# Mutations in a nanobody against SepF

The target is the cell division protein SepF from Thermogymnomonas acidicola.

Target sequence: MPLFRRRGQEESQREPRRFIDLNDVKVEDEEERPVSYVRVAEVRRTDDLGRVRDLVHSGNIVIVDCTLVSSDEVVLKRIMDEMRIISRDANGDVAGLSKSLFVLTPQGIKIDRNKIRSQV

Starting nanobody, numbered sequentially along the chain: EVQLQASGGGLVQAGGSLRLSCAASGSVSGILSWAWYRQSPGKERELVAKSSDGSTTYADSVKGRFTISNDAAKNTVDLQMNSLKPEDTAVYYCNADVFYLEDLDFEIRDVWGQGTQVTVSS

Backbone model:
Amino acid sequence: MPLFRRRGQEESQREPRRFIDLNDVKVEDEEERPVSYVRVAEVRRTDDLGRVRDLVHSGNIVIVDCTLVSSDEVVLKRIMDEMRIISRDANGDVAGLSKSLFVLTPQGIKIDRNKIRSQV
Amino acid sequence: EVQLQASGGGLVQAGGSLRLSCAASGSVSGILSWAWYRQSPGKERELVAKSSDGSTTYADSVKGRFTISNDAAKNTVDLQMNSLKPEDTAVYYCNADVFYLEDLDFEIRDVWGQGTQVTVSS
């Protein structure tokens, strides 16, 4: 059997053997990997949330850092409204950690509102 | 919940000065901006002065005469009113945009104090 070259062994072979070749593993797509990412996005205006939306819909957790605009109530409100839309459309969740830090989660990941507090 | 309490109004002669003060009390997660508005009888409420982090804005009719200032440690805002004119007679209101954070839920609310009367006699 010409397909079985090794083996000492192989000259008397009959039919081709089937085997699993580790080089034939077809898991190449990052979306297929068991690891989702946590990503950090600096956001200064609602246009910056387009990429955030794509990441959340692809199954990633995104931390939104609005530090540079967290004292601008008009811009911050627009960003907050858009984050709620992203969360709803993805069937995920959204929470605020501070006036400058927010977390968006994809479908299947909920944010527990019961904060784990430091013990004194 | 945040509550705003304004004080310092009263009766003053033209050319005089008053200092209005407004204090925030309650569960304050962050004040994003402070403003003073006024309303004269029969007129719409108008912006007098606004303080947002790093910036101040004044109505044209009060520029150079009024000064807004805030104290972040005390959660207060003041309006120093100099060279007062009879046209400045109004009820003055303090206003703040407040960031609320409760159980990781967030919002911004527009919060108003009670009015304080300023009367400028000629």

All structures and binding outcomes described here come from computational prediction, and none has been measured.

## Design 1: F106M

Once F106M is introduced, the nanobody is predicted to become a far weaker binder. In the starting design, F106 in CDR3 lies against target M80, R84, V94, A95, G96 and F102, and its backbone hydrogen-bonds to R84. With methionine, no reliable binding mode emerges, suggesting that a flexible side chain cannot replace the ring in this largely hydrophobic pocket. The starting design remains the baseline.

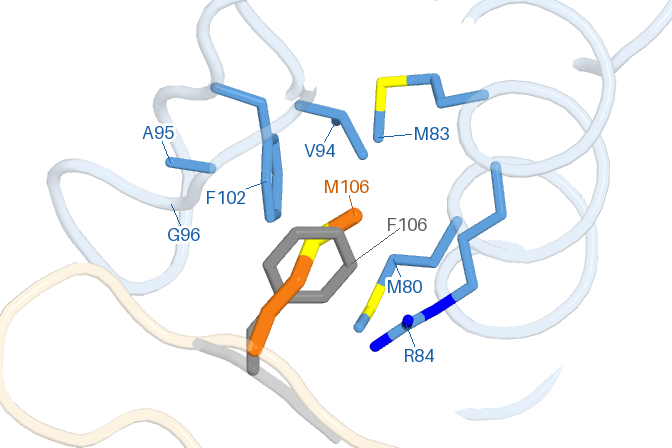
F106M is shown with the old side chain in gray, the new one in orange and target residues, including M80, R84, V94 and F102, in blue. These views use one predicted model apiece and draw its polar contacts as dashes; the text follows the consensus of the predictions, so the two can differ.

## Design 2: F99E

Of the baseline and the F99E variant, the better predicted binder is the baseline, by a wide margin. F99 in CDR3 rests against target S98, K99 and F102, whereas the glutamate variant cannot be placed on SepF with confidence. In this background, exchanging aromatic packing for a negative charge may remove support that the interface needs.

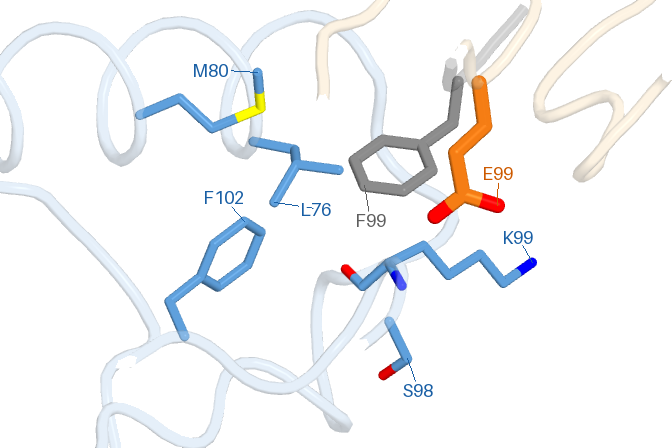
F99E is shown with the variant laid onto the baseline pose, near target S98, K99 and F102.

## Design 3: L32Y and D105S

Should L32Y and D105S be made, recognition of SepF is expected to continue essentially unaltered. In CDR1, L32 contacts target E73, while tyrosine instead reaches target L76 and K99 and hydrogen-bonds to the K99 backbone. In CDR3, S105 gives up the aspartate's salt bridge to target R113 and only grazes that residue. Binder D103 gains a backbone hydrogen bond to R113, and binder L104 meets target A95. The gains and losses may cancel, and neither mutation is kept.

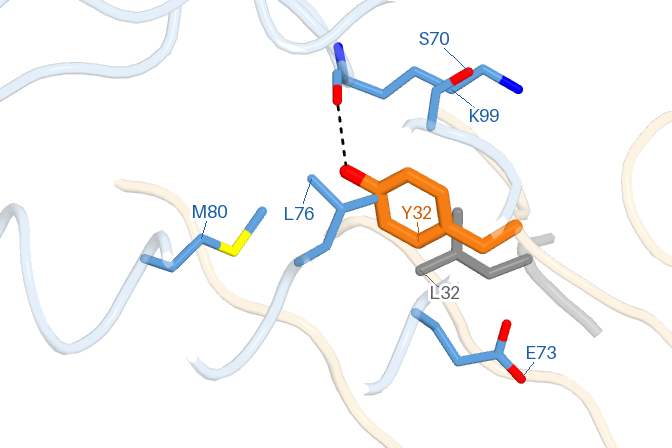
L32Y is shown with target E73, L76 and K99.

## Design 4: L32I and D103N

The predicted effect of L32I with D103N is to strengthen binding. I32 retains the leucine's contact with target E73 and adds target S71. In CDR3, D103 scarcely reaches target R113, whereas N103 forms a backbone hydrogen bond to it. The branched isoleucine may fit better, or the neutral asparagine may let the loop settle, but their contributions cannot be separated. Both enter the baseline.

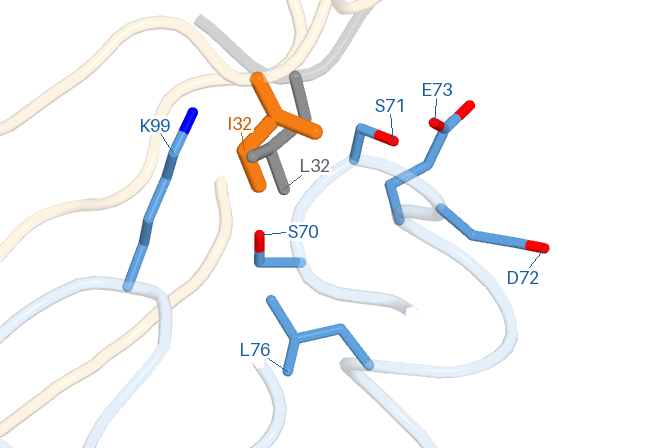
L32I is shown with target S71, E73 and L76.

## Design 5: F106Q

With F106Q in place, the nanobody becomes a much weaker binder in the prediction. The phenylalanine's packing between the target helix (M80, R84) and strands (V94 to G96, F102) gives way to a complex with no dependable arrangement. Like methionine, glutamine lacks a ring, and its polar amide probably suits this pocket poorly. The baseline keeps F106.

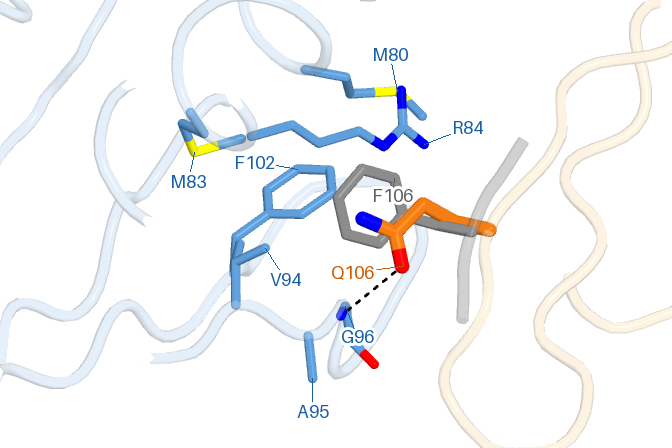
F106Q is shown among target M80, R84, V94 and F102.

## Design 6: D97H

Between the baseline and the D97H variant, the better predicted binder is the variant. D97 in CDR3 touches target E73, bringing two negative charges together. Histidine preserves the contact without the negative charge, so relief of repulsion is the likely benefit. D97H is carried forward.

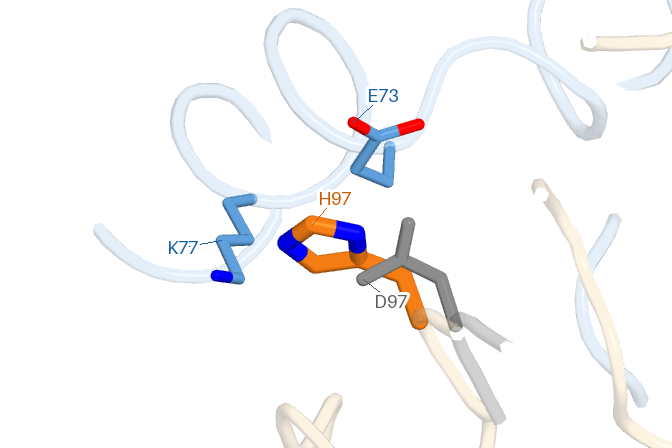
D97H is shown with target E73 and K77.

## Design 7: F99E

If F99E is made on the present baseline, predicted recognition stays about the same. The ring's contacts with target S98, K99 and F102 are replaced by contacts with target M80 and K99 and hydrogen bonds to target S100, including its backbone. Binder L101 shifts from target L97 to S98, binder F106 gains target M83, and binder N103 loses its bond to target R113.

The contrast with design 2 suggests that the mutations acquired since then help the interface accommodate glutamate. F99 is retained.

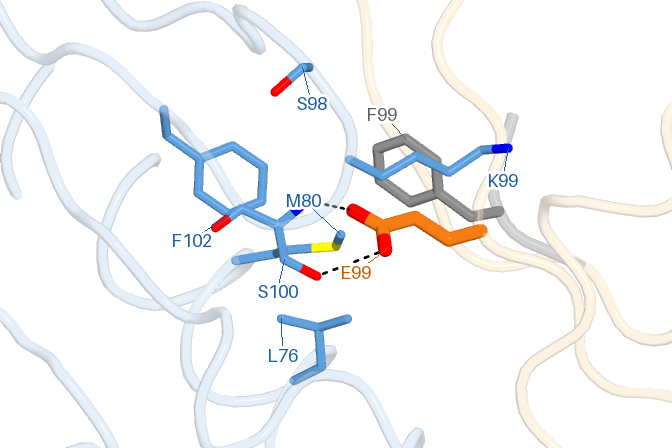
F99E is shown with target M80, K99, S100 and F102.

## Design 8: I32T and F99L

What I32T and F99L do to modelled binding is weaken it sharply. In the baseline, I32 contacts target S71 and E73, and F99 contacts target S98, K99 and F102. The variant has no convincing placement. Reducing hydrophobic surface in two loops at once may be too costly, although either mutation could dominate. Both are dropped.

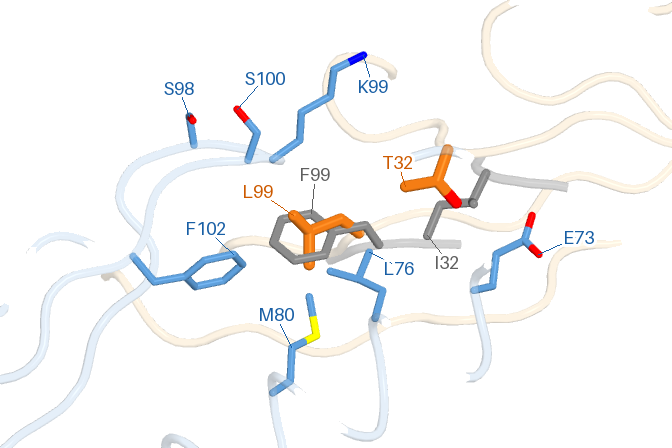
F99L and I32T are shown with target E73, S98, K99 and F102.

## Design 9: F106P and I108V

Once F106P and I108V are introduced, the nanobody is expected to bind more weakly. P106 keeps target M80, G96 and F102 and the backbone bond to R84, but no longer packs against R84, V94 or A95. Nearby in CDR3, I108 spans target E73, L76, K77 and M80, while valine reaches only M80. The salt bridge from binder D105 to target R113 also disappears. The smaller side chains probably underfill the interface, and the baseline stands.

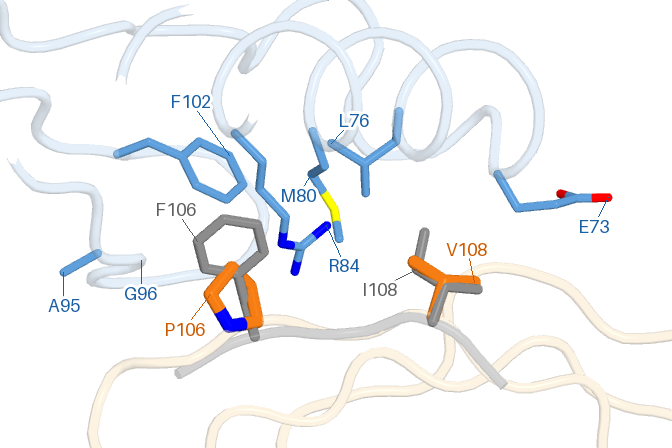
F106P and I108V are shown with target L76, M80, R84 and F102.

## Design 10: I31P and K50P

Of the baseline and the variant carrying I31P and K50P, the baseline is predicted to bind better. Position 31 in CDR1 only brushes target K99 with either side chain. K50 in CDR2 forms a salt bridge with target E73, whereas proline makes no lasting contact. Losing this charge pair is a plausible cause, though either proline could also strain the backbone. Neither is kept.

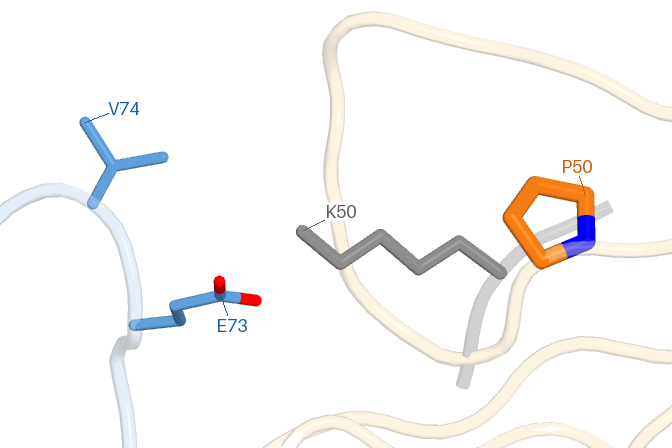
K50P is shown with target E73 and V74.

## Design 11: H97V and F106W

Should H97V and F106W be made, recognition is predicted to deteriorate. V97 still touches target E73, and W106 retains all of the phenylalanine's partners. Binder I31 gains a backbone hydrogen bond to target K99, while binder N103 loses its own to target R113. These contacts do not explain the decline or show which mutation causes it. The baseline is unchanged.

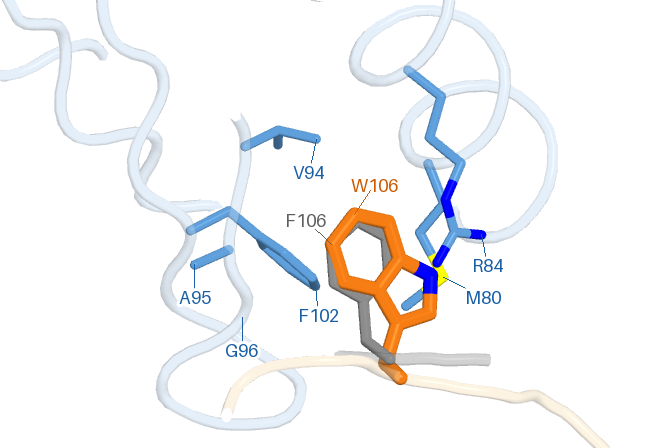
F106W is shown among target M80, R84, V94 and F102.

## Design 12: Y100V

What Y100V does to computed binding is strengthen it. Neither tyrosine nor valine at this CDR3 position contacts SepF consistently, but binder I31 gains a backbone hydrogen bond to target K99. That bond also appears in design 11, so it does not guarantee improvement. The benefit may be indirect, with the smaller, β-branched valine favoring the bound loop shape. Y100V joins the baseline.

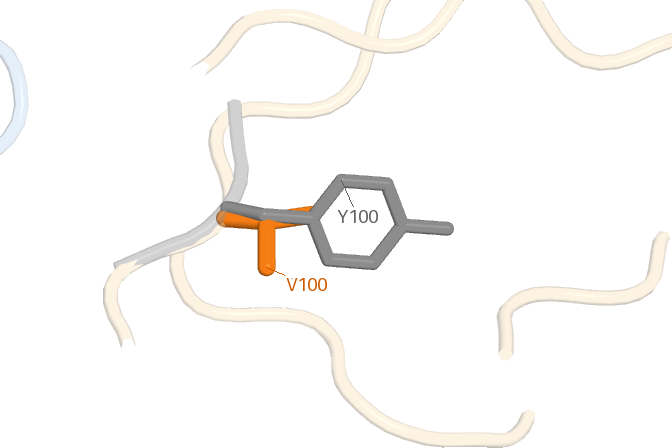
Y100V is shown with no target residue close enough to draw.

## Design 13: S55R

Once S55R is introduced, predicted binding is neither appreciably tighter nor weaker. Position 55 in CDR2 makes no stable target contact as serine or arginine, so the added charge apparently finds no partner. The mutation is not retained.

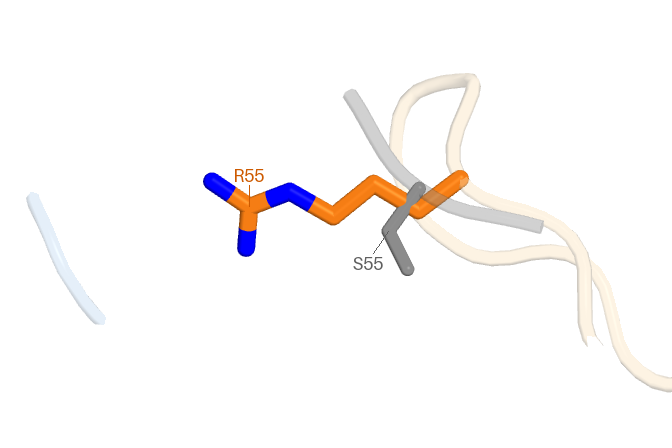
S55R is shown without target residues, as none lies nearby.

## Design 14: S55R and D110N

Between the baseline and the variant with S55R and D110N, neither is clearly the better predicted binder. Position 55 and CDR3 position 110 lack persistent target contacts before and after mutation, which probably explains why their charges matter little. Binder N103 gains packing against target R113, with no evident benefit. The baseline stands.

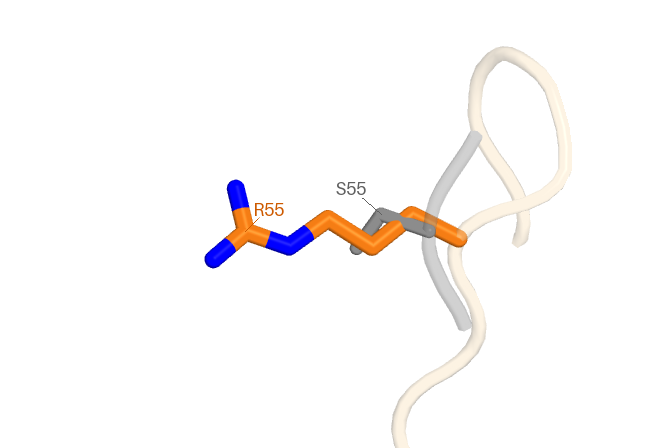
S55R is shown in the double mutant, with no target residue within drawing range.

## Design 15: I108Y

If I108Y is made, recognition of SepF is expected to worsen. I108 lies against target L76, K77 and M80, and tyrosine loses L76. Binder I32 and F99 pick up target L76 and M80, respectively, but binder N103 loses its bond to target R113 and binder L104 leaves target A95. The bulkier ring may displace CDR3, and the mutation is dropped.

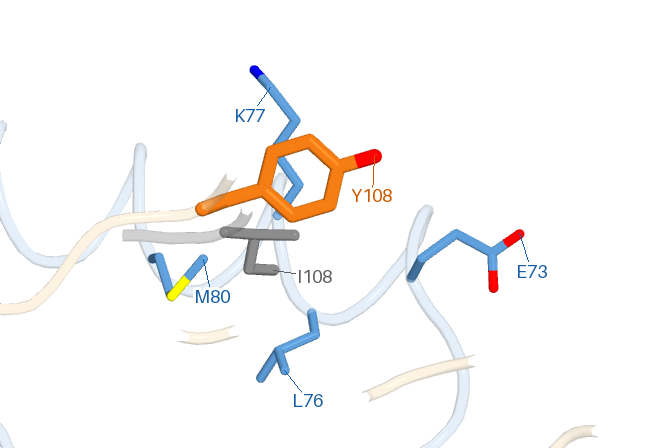
I108Y is shown with target E73, L76, K77 and M80.

## Final design: L32I, D97H, Y100V and D103N

Design 12 is the best overall. It has a confidently modelled interface and is predicted to bind far better than the starting nanobody.

Final sequence: EVQLQASGGGLVQAGGSLRLSCAASGSVSGIISWAWYRQSPGKERELVAKSSDGSTTYADSVKGRFTISNDAAKNTVDLQMNSLKPEDTAVYYCNAHVFVLENLDFEIRDVWGQGTQVTVSS

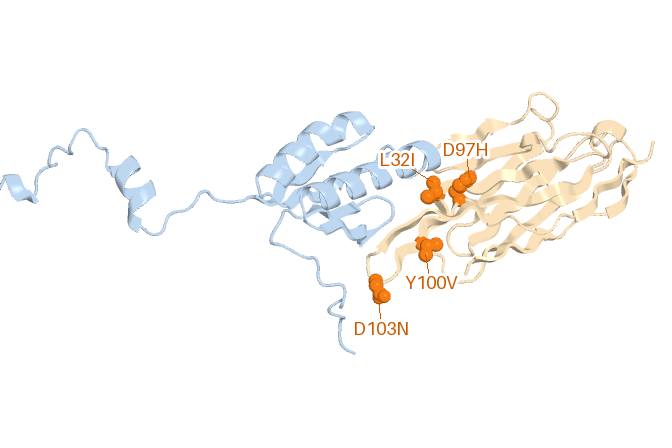
The final complex is shown with SepF in pale blue, the nanobody in pale orange and side chains that differ from the start as orange spheres.

## What the predictions favor against SepF

The predictions favor a hydrophobic CDR3 surface, with phenylalanine at 106 between the target's helix and strands, and isoleucine at 108 against target L76, K77 and M80. Binder L101 and L104 line the strand around target G96, with L104 bonding to it backbone to backbone. Phenylalanine is the safest choice at binder position 99, where tolerance of glutamate depends on the background.

Around target E73, the favored binder supplies a positive K50, a hydrogen-bonding S33 and histidine in place of an acid at 97. Binder I32 and N103 are supported as a pair, and valine is preferred to tyrosine at 100 despite making no steady contact. Binder D105 pairs with target R113, although serine is tolerated there alongside L32Y.

The clearest changes to avoid are methionine or glutamine at 106 and tyrosine at 108. The pairs I32T with F99L, F106P with I108V, I31P with K50P, and H97V with F106W also weaken predicted binding, while the charge changes tried at binder positions 55 and 110 offer no clear gain.